# Editing a nanobody against a gamma-butyrobetaine hydroxylase-like domain

The surface covered by this nanobody was mostly beta strand: a stretch near the target's N-terminus, with neighbouring loops and a hydrophobic patch beside it. The target was a gamma-butyrobetaine hydroxylase-like N-terminal domain-containing protein from the Bacteroidota/Chlorobiota group.

Target sequence: MLQLIKLKKSGEQDLTLFWNDGVETKISFQRLRDECPCAECKGETVLFESTEPKKKSPETPGIYELRQVEVVGNYSIQPIWGDGHNSGLYSWEYLRKISTHSAKS

Starting nanobody: EVQLVESGGGLVQPGGSLRLSCAASGFTFSNYAMSWVRQAPGKGLEWVADILQGYGKKYYVDSVKGRFTISRDNAKKSLYLQMNSLRAEDTAVYYCARNAIYIFGKIAFVHRGQGTLVTVSS

A model of the two together, with the target as the first chain:
């Protein structure tokens, strides 16, 4: 069963994720925010109409500033961003999918 | 019911050694990464070491590298911490932990036992 063990900041704008299978992966703050799975960011609609994803403005203050990360239910994280966005719950499987393997000797 | 029971703590002089043990029950031990975490008097929980399932890859906090060794015995459902060259700053309650998740240098989630006290004092 895939499980996150450790999440740490690496470099100026990146995270390194350590997994229970010994793999290490990396993801930038920008990619993490751009891949936010919440309905607002994805444009998902449950009713009879779909809507476009809400456009992100590069000018929005703090849009790529990662303030905090909370663990939810031992199966996901909830990033808290500088623009106040906190609606994304990233499961372990989703995090692994959107992050890239780090070189490891 | 998940149970983790630590033992092997005690009073020891600086430079001494102790071996901590943790007996696990109520879950398939070999399927989980396991950890030792500690809490010094008046301080928060500090991660000490991890050992992964499978190949048993090990990780240590820098302050214990070369002095502490984590190990596991899946057949006995047991986790161990060999502590050598002990220092006063190693004084803490030591906890055996399953599913420790470490976010930005702090433990954000842990399932742990009641702990075993290690006191390093002359």
């Amino acid at each position: 069963m895939l499980q996150l063990i450790k999440l740490k900041k690496s470099g100026e704008q990146d995270l390194t994720l350590f997994w229970n299978d010994g793999v290490e992966t990396k993801i930038s703050f920008q990619r993490l925010r751009d891949e936010c799975p919440c309905a607002e960011c994805k444009g998902e609609t449950v009713l009879f109409e779909s809507t476009e994803p809400k456009k992100k403005s590069p000018e929005t203050p703090g849009i790529y500033e990662l303030r905090q990360v909370e663990v939810v239910g031992n199966y996901s994280i909830q990033p808290i961003w500088g623009d106040g966005h906190n609606s994304g719950l990233y499961s372990w499987e989703y995090l692994r999918k959107i992050s890239t393997h780090s070189a490891k000797s | 019911e998940v149970q983790l029971v630590e033992s092997g703590g005690g009073l020891v002089q600086p430079g001494g050694s102790l071996r901590l043990s943790c007996a696990a029950s109520g879950f398939t031990f070999s399927n989980y990464a396991m950890s030792w975490v500690r809490q010094a008097p008046g301080k928060g929980l500090e991660w000490v070491a991890d050992i992964l399932q499978g190949y048993g890859k090990k990780y240590y906090v820098d302050s214990v590298k070369g002095r502490f060794t984590i190990s596991r015995d899946n057949a006995k459902k047991s986790l161990y911490l060999q502590m050598n060259s002990l220092r006063a700053e190693d004084t803490a309650v030591y906890y055996c932990a399953r599913n420790a998740i470490y976010i930005f240098g702090k433990i954000a989630f842990v399932h742990r036992g009641q702990g075993t006290l290690v006191t390093v004092s002359s």

All structures and effects of edits were inferred from computational predictions, not measured. Numbering is sequential along each chain, with no antibody scheme.

Initially, binder Y102 and F104 in CDR3 made backbone hydrogen bonds with the target strand containing I5 and L7. Binder I101 lay against target V71 and W92, and binder I103 against target L7, V69 and V71. From CDR2, L52 and Q53 met target N20.

## Step 1: N99D and A108S

N99D and A108S rendered the binder far more potent in predicted binding. Both CDR3 sites kept their faint contacts, 99 with target Q3 and N74, and 108 with target V71. Elsewhere, binder K106 gained a salt bridge to target E70, binder F104 reached target L66, and binder V110 replaced F109 against target N74. The loop may have settled differently, though neither edit could be credited alone. This became the working design.

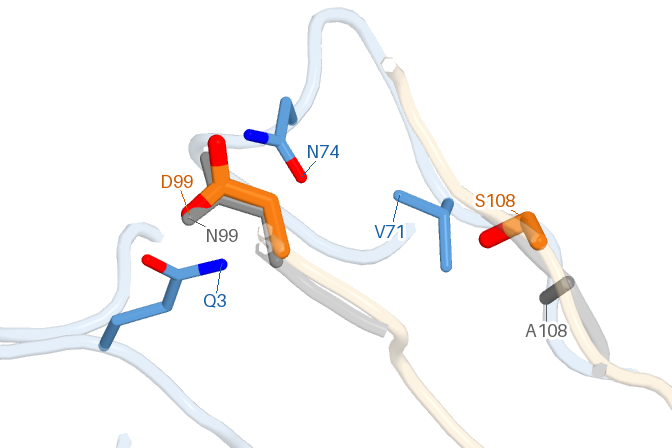
N99D and A108S near target Q3, V71 and N74, with old side chains gray, new ones orange and target residues blue. In every panel, a dashed line is a polar contact in that particular model; the discussion ignores those that don't recur across predictions.

## Step 2: A33V and F104L

Due to A33V and F104L, the modelled interaction was reinforced. In CDR1, valine reached target I5 and N20, where alanine had made no steady contact. Binder L104 gave up target K9, L15 and L66, kept L7, K8 and V69, and regained the backbone bond to L7. Binder K57 and Y59 also engaged target E24. Leucine possibly let the backbones pair more comfortably, and both edits were kept.

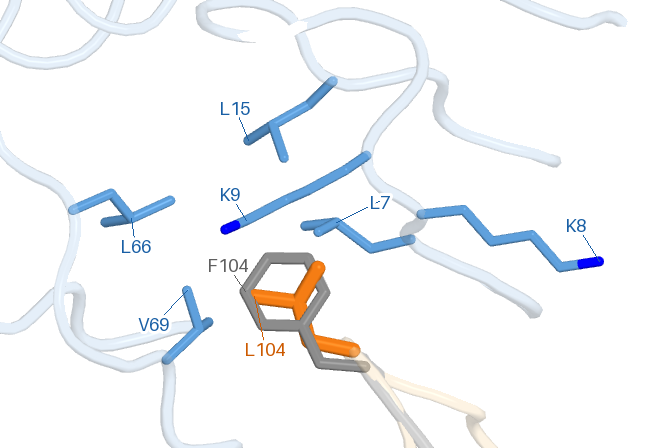
F104L among target L7, K8, K9, L15, L66 and V69.

## Step 3: A100L and L104F

The A100L, L104F variant was predicted to bind far less tightly than the working design. Binder L100 only grazed target I5, as alanine had. Phenylalanine recovered target K9, L15 and L66, but binder Y59 lost target K6 and E24, and binder Y102 lost target K8. A wider reach at one site apparently came at a cost to others.

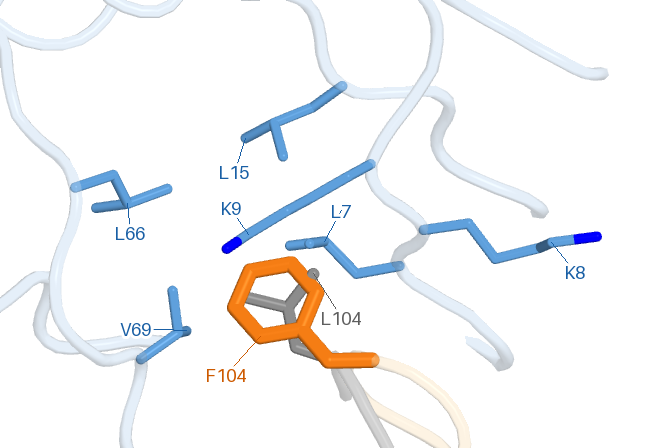
L104F beside target L7, K8, K9, L15, L66 and V69.

## Step 4: D99L and I103A

With D99L and I103A, predicted binding went down sharply, and the variant could not be placed reliably on the target. Binder D99 had only brushed target Q3, whereas binder I103 had covered target L7, V69 and V71. Alanine probably left that hydrophobic patch underfilled, although losing the aspartate may also have mattered.

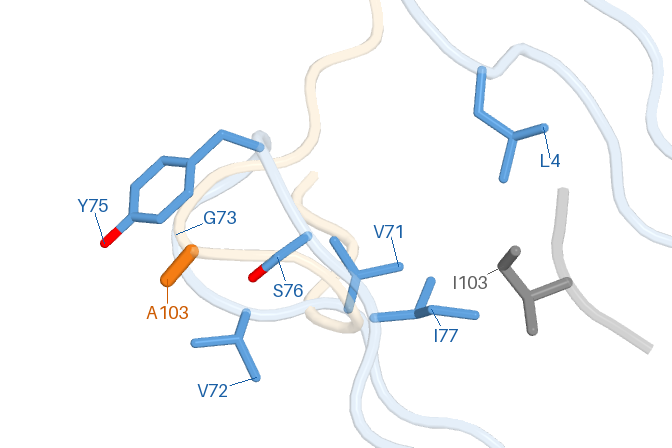
I103A, laid onto the earlier design's pose, near target L4, V71, Y75 and I77.

## Step 5: D99V and Y102W

D99V with Y102W amounted to a large downgrade in computed binding. No dependable bound structure emerged. Binder Y102 had paired with the backbone of target I5 and L7 while resting against K6 and K8. Tryptophan may have fitted poorly there, or valine at 99, near target Q3, may have unsettled the loop.

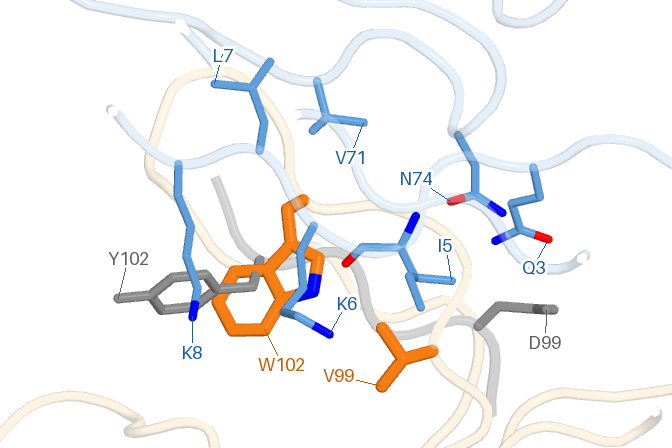
Y102W and D99V, laid onto the earlier design's pose, near target Q3, I5, K6, L7 and K8.

## Step 6: I101G and S108Y

I101G and S108Y left the binder much less potent in the prediction, with its position on the target uncertain. Glycine removed the side chain that had met target V71 and W92, and would also make CDR3 more flexible. That seemed a likely cost, but it could not be separated from replacing serine with tyrosine beside target V71.

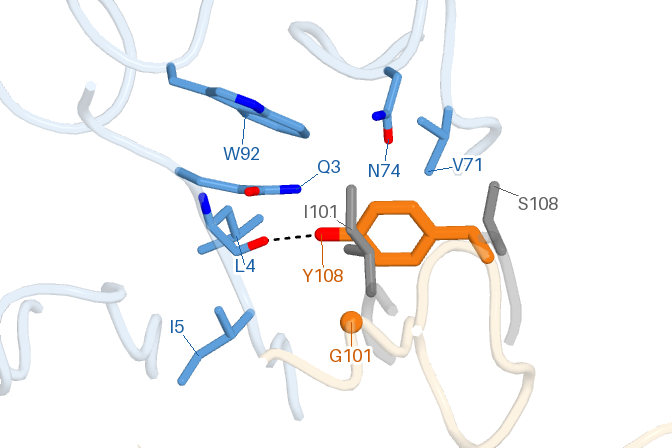
I101G and S108Y near target Q3, I5, V71, N74 and W92.

## Step 7: A100S and I103T

Due to A100S and I103T, the predicted interaction was badly undermined, leaving no trustworthy complex to inspect. Binder A100 had scarcely reached target I5. Threonine at 103 kept isoleucine's branching but was shorter and carried a hydroxyl, plausibly a poor match for nonpolar target L7, V69 and V71.

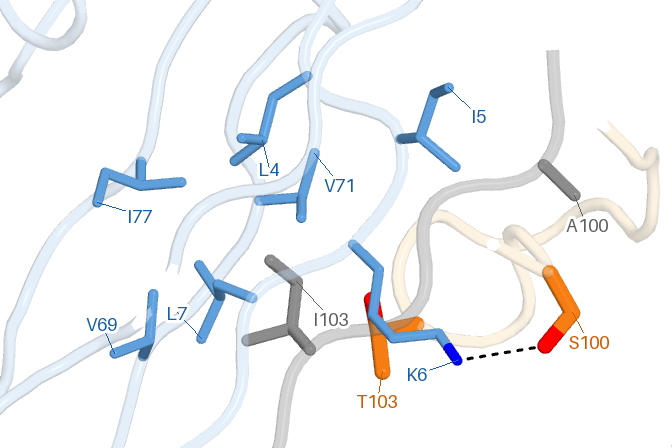
I103T and A100S near target I5, L7, V69, V71 and I77.

## Step 8: Q53Y and L104Y

The Q53Y, L104Y complex was modelled as much less tight than that of the working design. Binder position 53 stayed against target N20. Binder Y104 kept its backbone bond to target L7 but exchanged K8 and V69 for L15 and L66. Bringing a hydroxyl toward those leucines may have been costly, though Q53Y could have contributed.

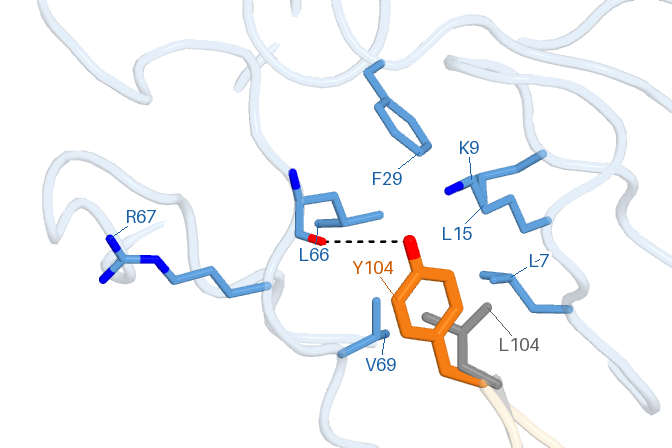
L104Y among target L7, K9, L15, F29, L66 and V69.

## Step 9: Y59A and L104V

When Y59A and L104V were made, expected binding fell steeply, and no convincing binding arrangement was found. Alanine removed the CDR2 ring that had rested on target K6 and F18, along with its hydrogen bond to target E24. Valine shortened the side chain facing target L7, K8 and V69. Either loss could have been responsible.

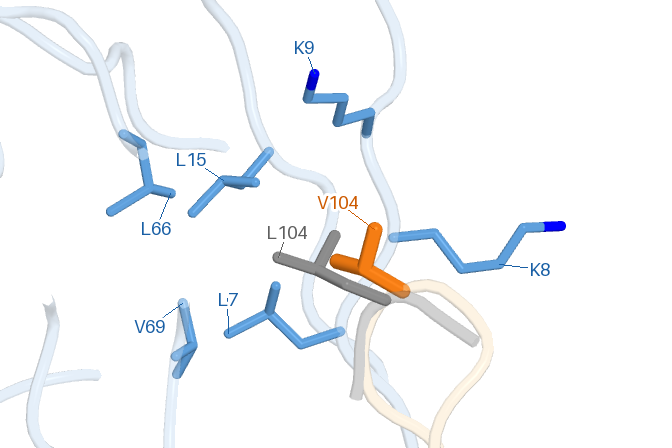
L104V near target L7, K8, K9, L15, L66 and V69.

## Step 10: V33I and S108D

Think of V33I with S108D as a major predicted downgrade. Binder I33 kept target I5 but lost N20, and binder Y59 lost its hydrogen bond to target E24. Binder D108 stayed against target V71, where a charge beside a hydrophobic side chain may have paid a price for shedding water.

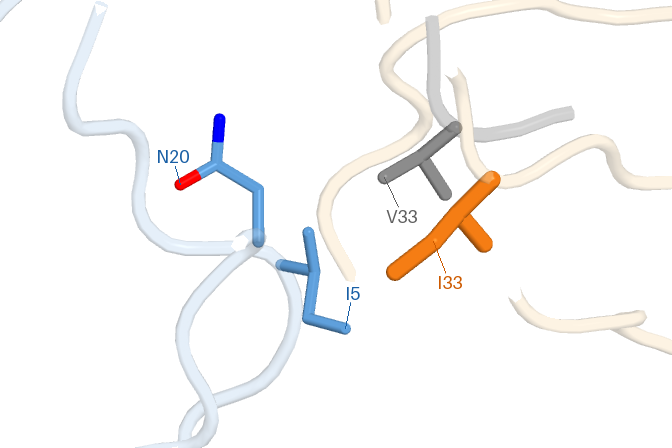
V33I beside target I5 and N20.

## Step 11: L52F, Y55G and Y102E

L52F, Y55G and Y102E rendered the binder more potent, as modelled. Binder F52 spread across target I5, N20 and G22, where leucine had met only N20. Position 55 had no steady contact before or after. Binder E102 kept the backbone bonds to target I5 and L7 but gave up tyrosine's packing against K6 and K8.

Broader CDR2 coverage, or an acid near those lysines, may have outweighed the losses, which included binder K57's salt bridge to target E24 and binder V33's contact with target I5. All three edits entered the working design.

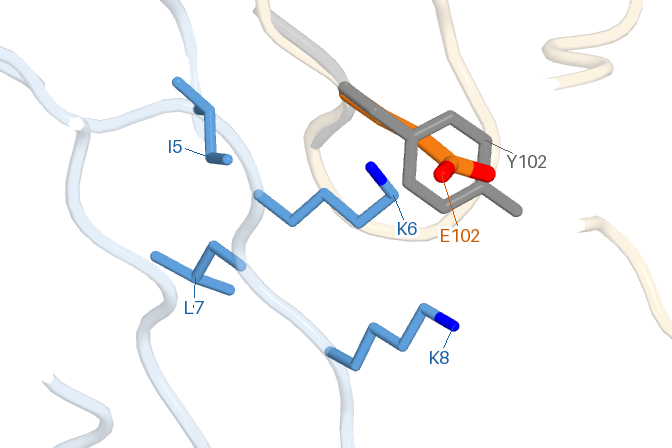
Y102E alongside target I5, K6, L7 and K8.

## Step 12: I101Y and E102Q

Due to I101Y and E102Q, the computed interaction was severely weakened. Binder Y101 left target V71 and W92 and merely skimmed Q3, L4, I5 and N74, suggesting that the ring did not fit isoleucine's place. Binder Q102 kept the backbone pairing and met target K6, while binder W47 and D50 lost that lysine.

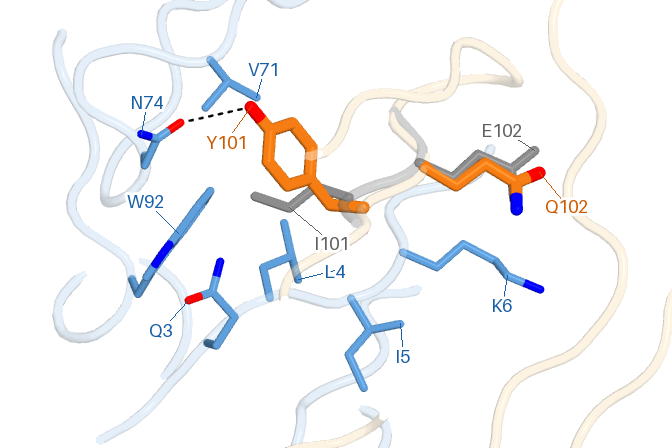
I101Y and E102Q near target Q3, I5, K6, V71, N74 and W92.

## Step 13: D50A and E102W

The D50A, E102W variant was expected to bind far less tightly than the working design. Alanine erased binder D50's salt bridge to target K6. Binder W102 lay against that lysine with its backbone bonds intact. Removing both acids probably made the binder a poorer match for this lysine-rich strand.

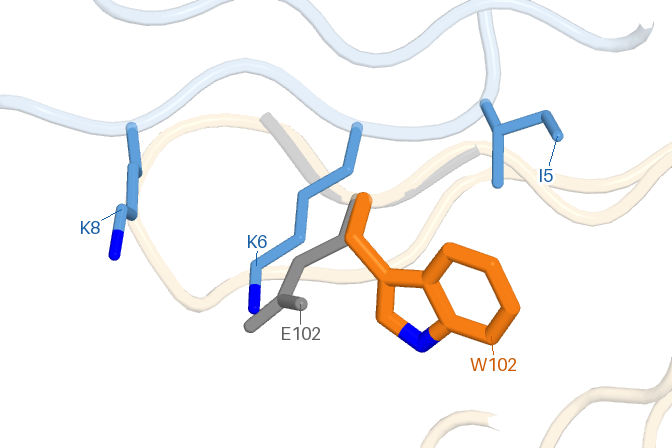
E102W beside target I5, K6 and K8.

## Step 14: K57R and A100D

With K57R and A100D, predicted binding dropped a long way, and the bound geometry was unresolved. Binder K57 had leaned on target G22 and hydrogen-bonded to its backbone. Arginine might not have reproduced that fit, or aspartate at 100 might have been unwelcome near nonpolar target I5.

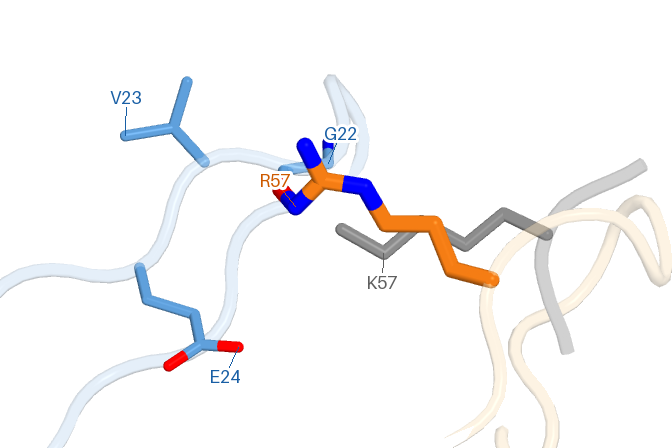
K57R near target G22, V23 and E24.

## Step 15: A100R and S108W

A100R with S108W was roughly neutral for predicted binding. Binder R100 lightly touched target L4 and I5, and binder W108 met target V71, as serine had. Binder V33 regained target I5, while binder W47 and D50 lost target K6 and binder K57 lost its hydrogen bond to target G22. The contacts did not explain why those losses cost so little. The working design stayed unchanged.

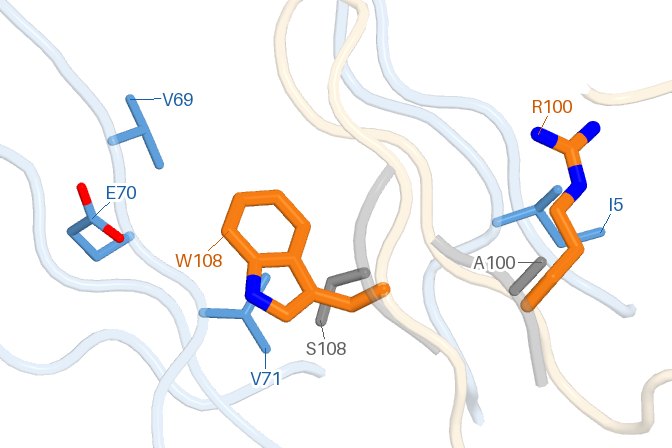
S108W and A100R near target I5, V69, E70 and V71.

## Step 16: V33A, E102Y and S108I

Due to V33A, E102Y and S108I, the modelled interaction was greatly undermined, with no reliable placement of the binder. The edits trimmed the side chain at target N20, removed an acid near target K6 and added bulk at target V71. Binder A33 and Y102 had both been accommodated earlier, so the cause may have been their new context or the isoleucine.

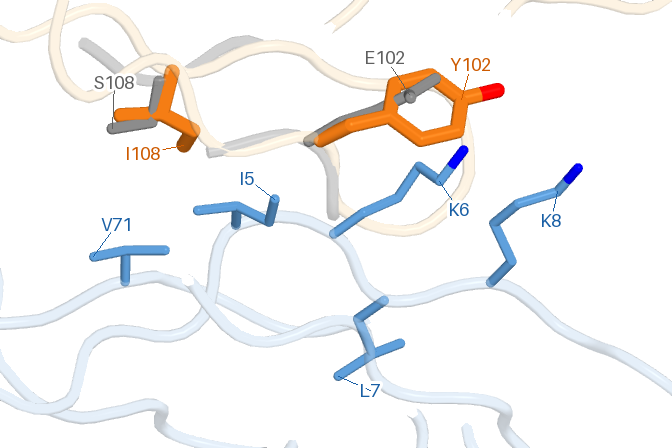
E102Y and S108I near target I5, K6, L7, K8 and V71.

## Step 17: V33A and L104I

The V33A, L104I variant was computed to bind much less tightly than the working design. Binder A33 touched target I5 instead of N20. Binder I104 kept its backbone bond and packing with target L7 but traded K8 and V69 for K9. Branching nearer the backbone may have steered it off the hydrophobic patch, though its effect was not isolated.

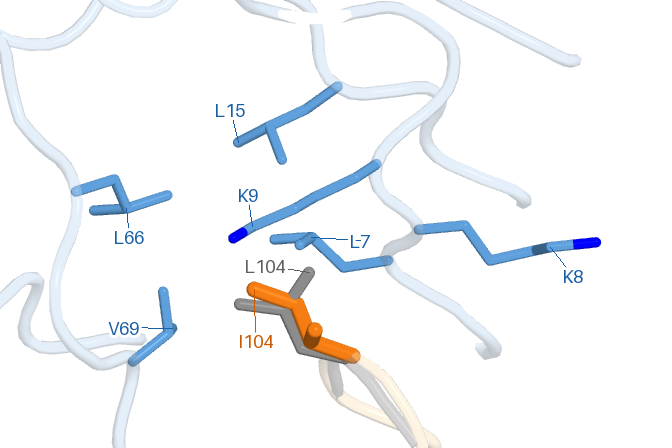
L104I among target L7, K8, K9, L15, L66 and V69.

## What the predictions favored

The best design came from step 11 and carried A33V, L52F, Y55G, N99D, Y102E, F104L and A108S. It was predicted to bind far better than the start, with a confidently modelled interface.

Final nanobody: EVQLVESGGGLVQPGGSLRLSCAASGFTFSNYVMSWVRQAPGKGLEWVADIFQGGGKKYYVDSVKGRFTISRDNAKKSLYLQMNSLRAEDTAVYYCARDAIEILGKISFVHRGQGTLVTVSS

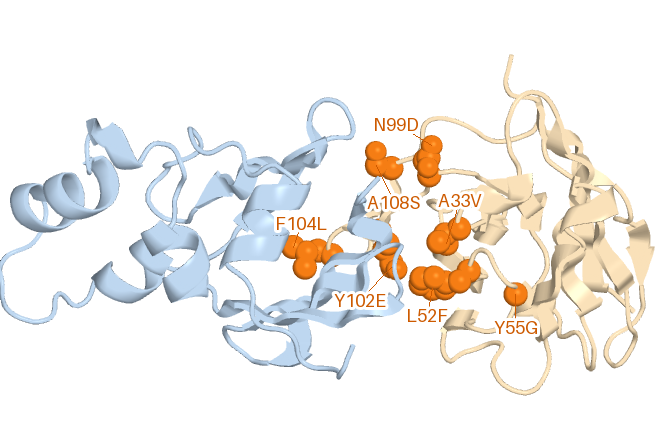
The whole final complex, with the target pale blue, the binder pale orange and side chains that differ from the start as orange spheres.

Because edits always came in groups, preferences at single positions remained inferences. The predictions favored a CDR3 that paired its backbone, at 102 and 104, with target I5 and L7. They also favored aliphatic side chains over target L7, V69, V71 and W92: isoleucine at binder 101 and 103, and leucine at 104.

Around that core, they favored binder V33 and an aromatic F52 at target N20, acidic binder D50 and E102 near target K6, binder K57 at target G22, and binder Y59 at target F18 and E24. Binder D99 and S108 belonged to the best combination, although arginine at 100 with tryptophan at 108 was tolerated.

The changes to avoid, judging by the weaker predictions, were glycine or tyrosine at binder 101, a smaller or polar residue at 103, a ring or beta branch at 104, a hydrophobic residue at 99, and aspartate at 100 or 108.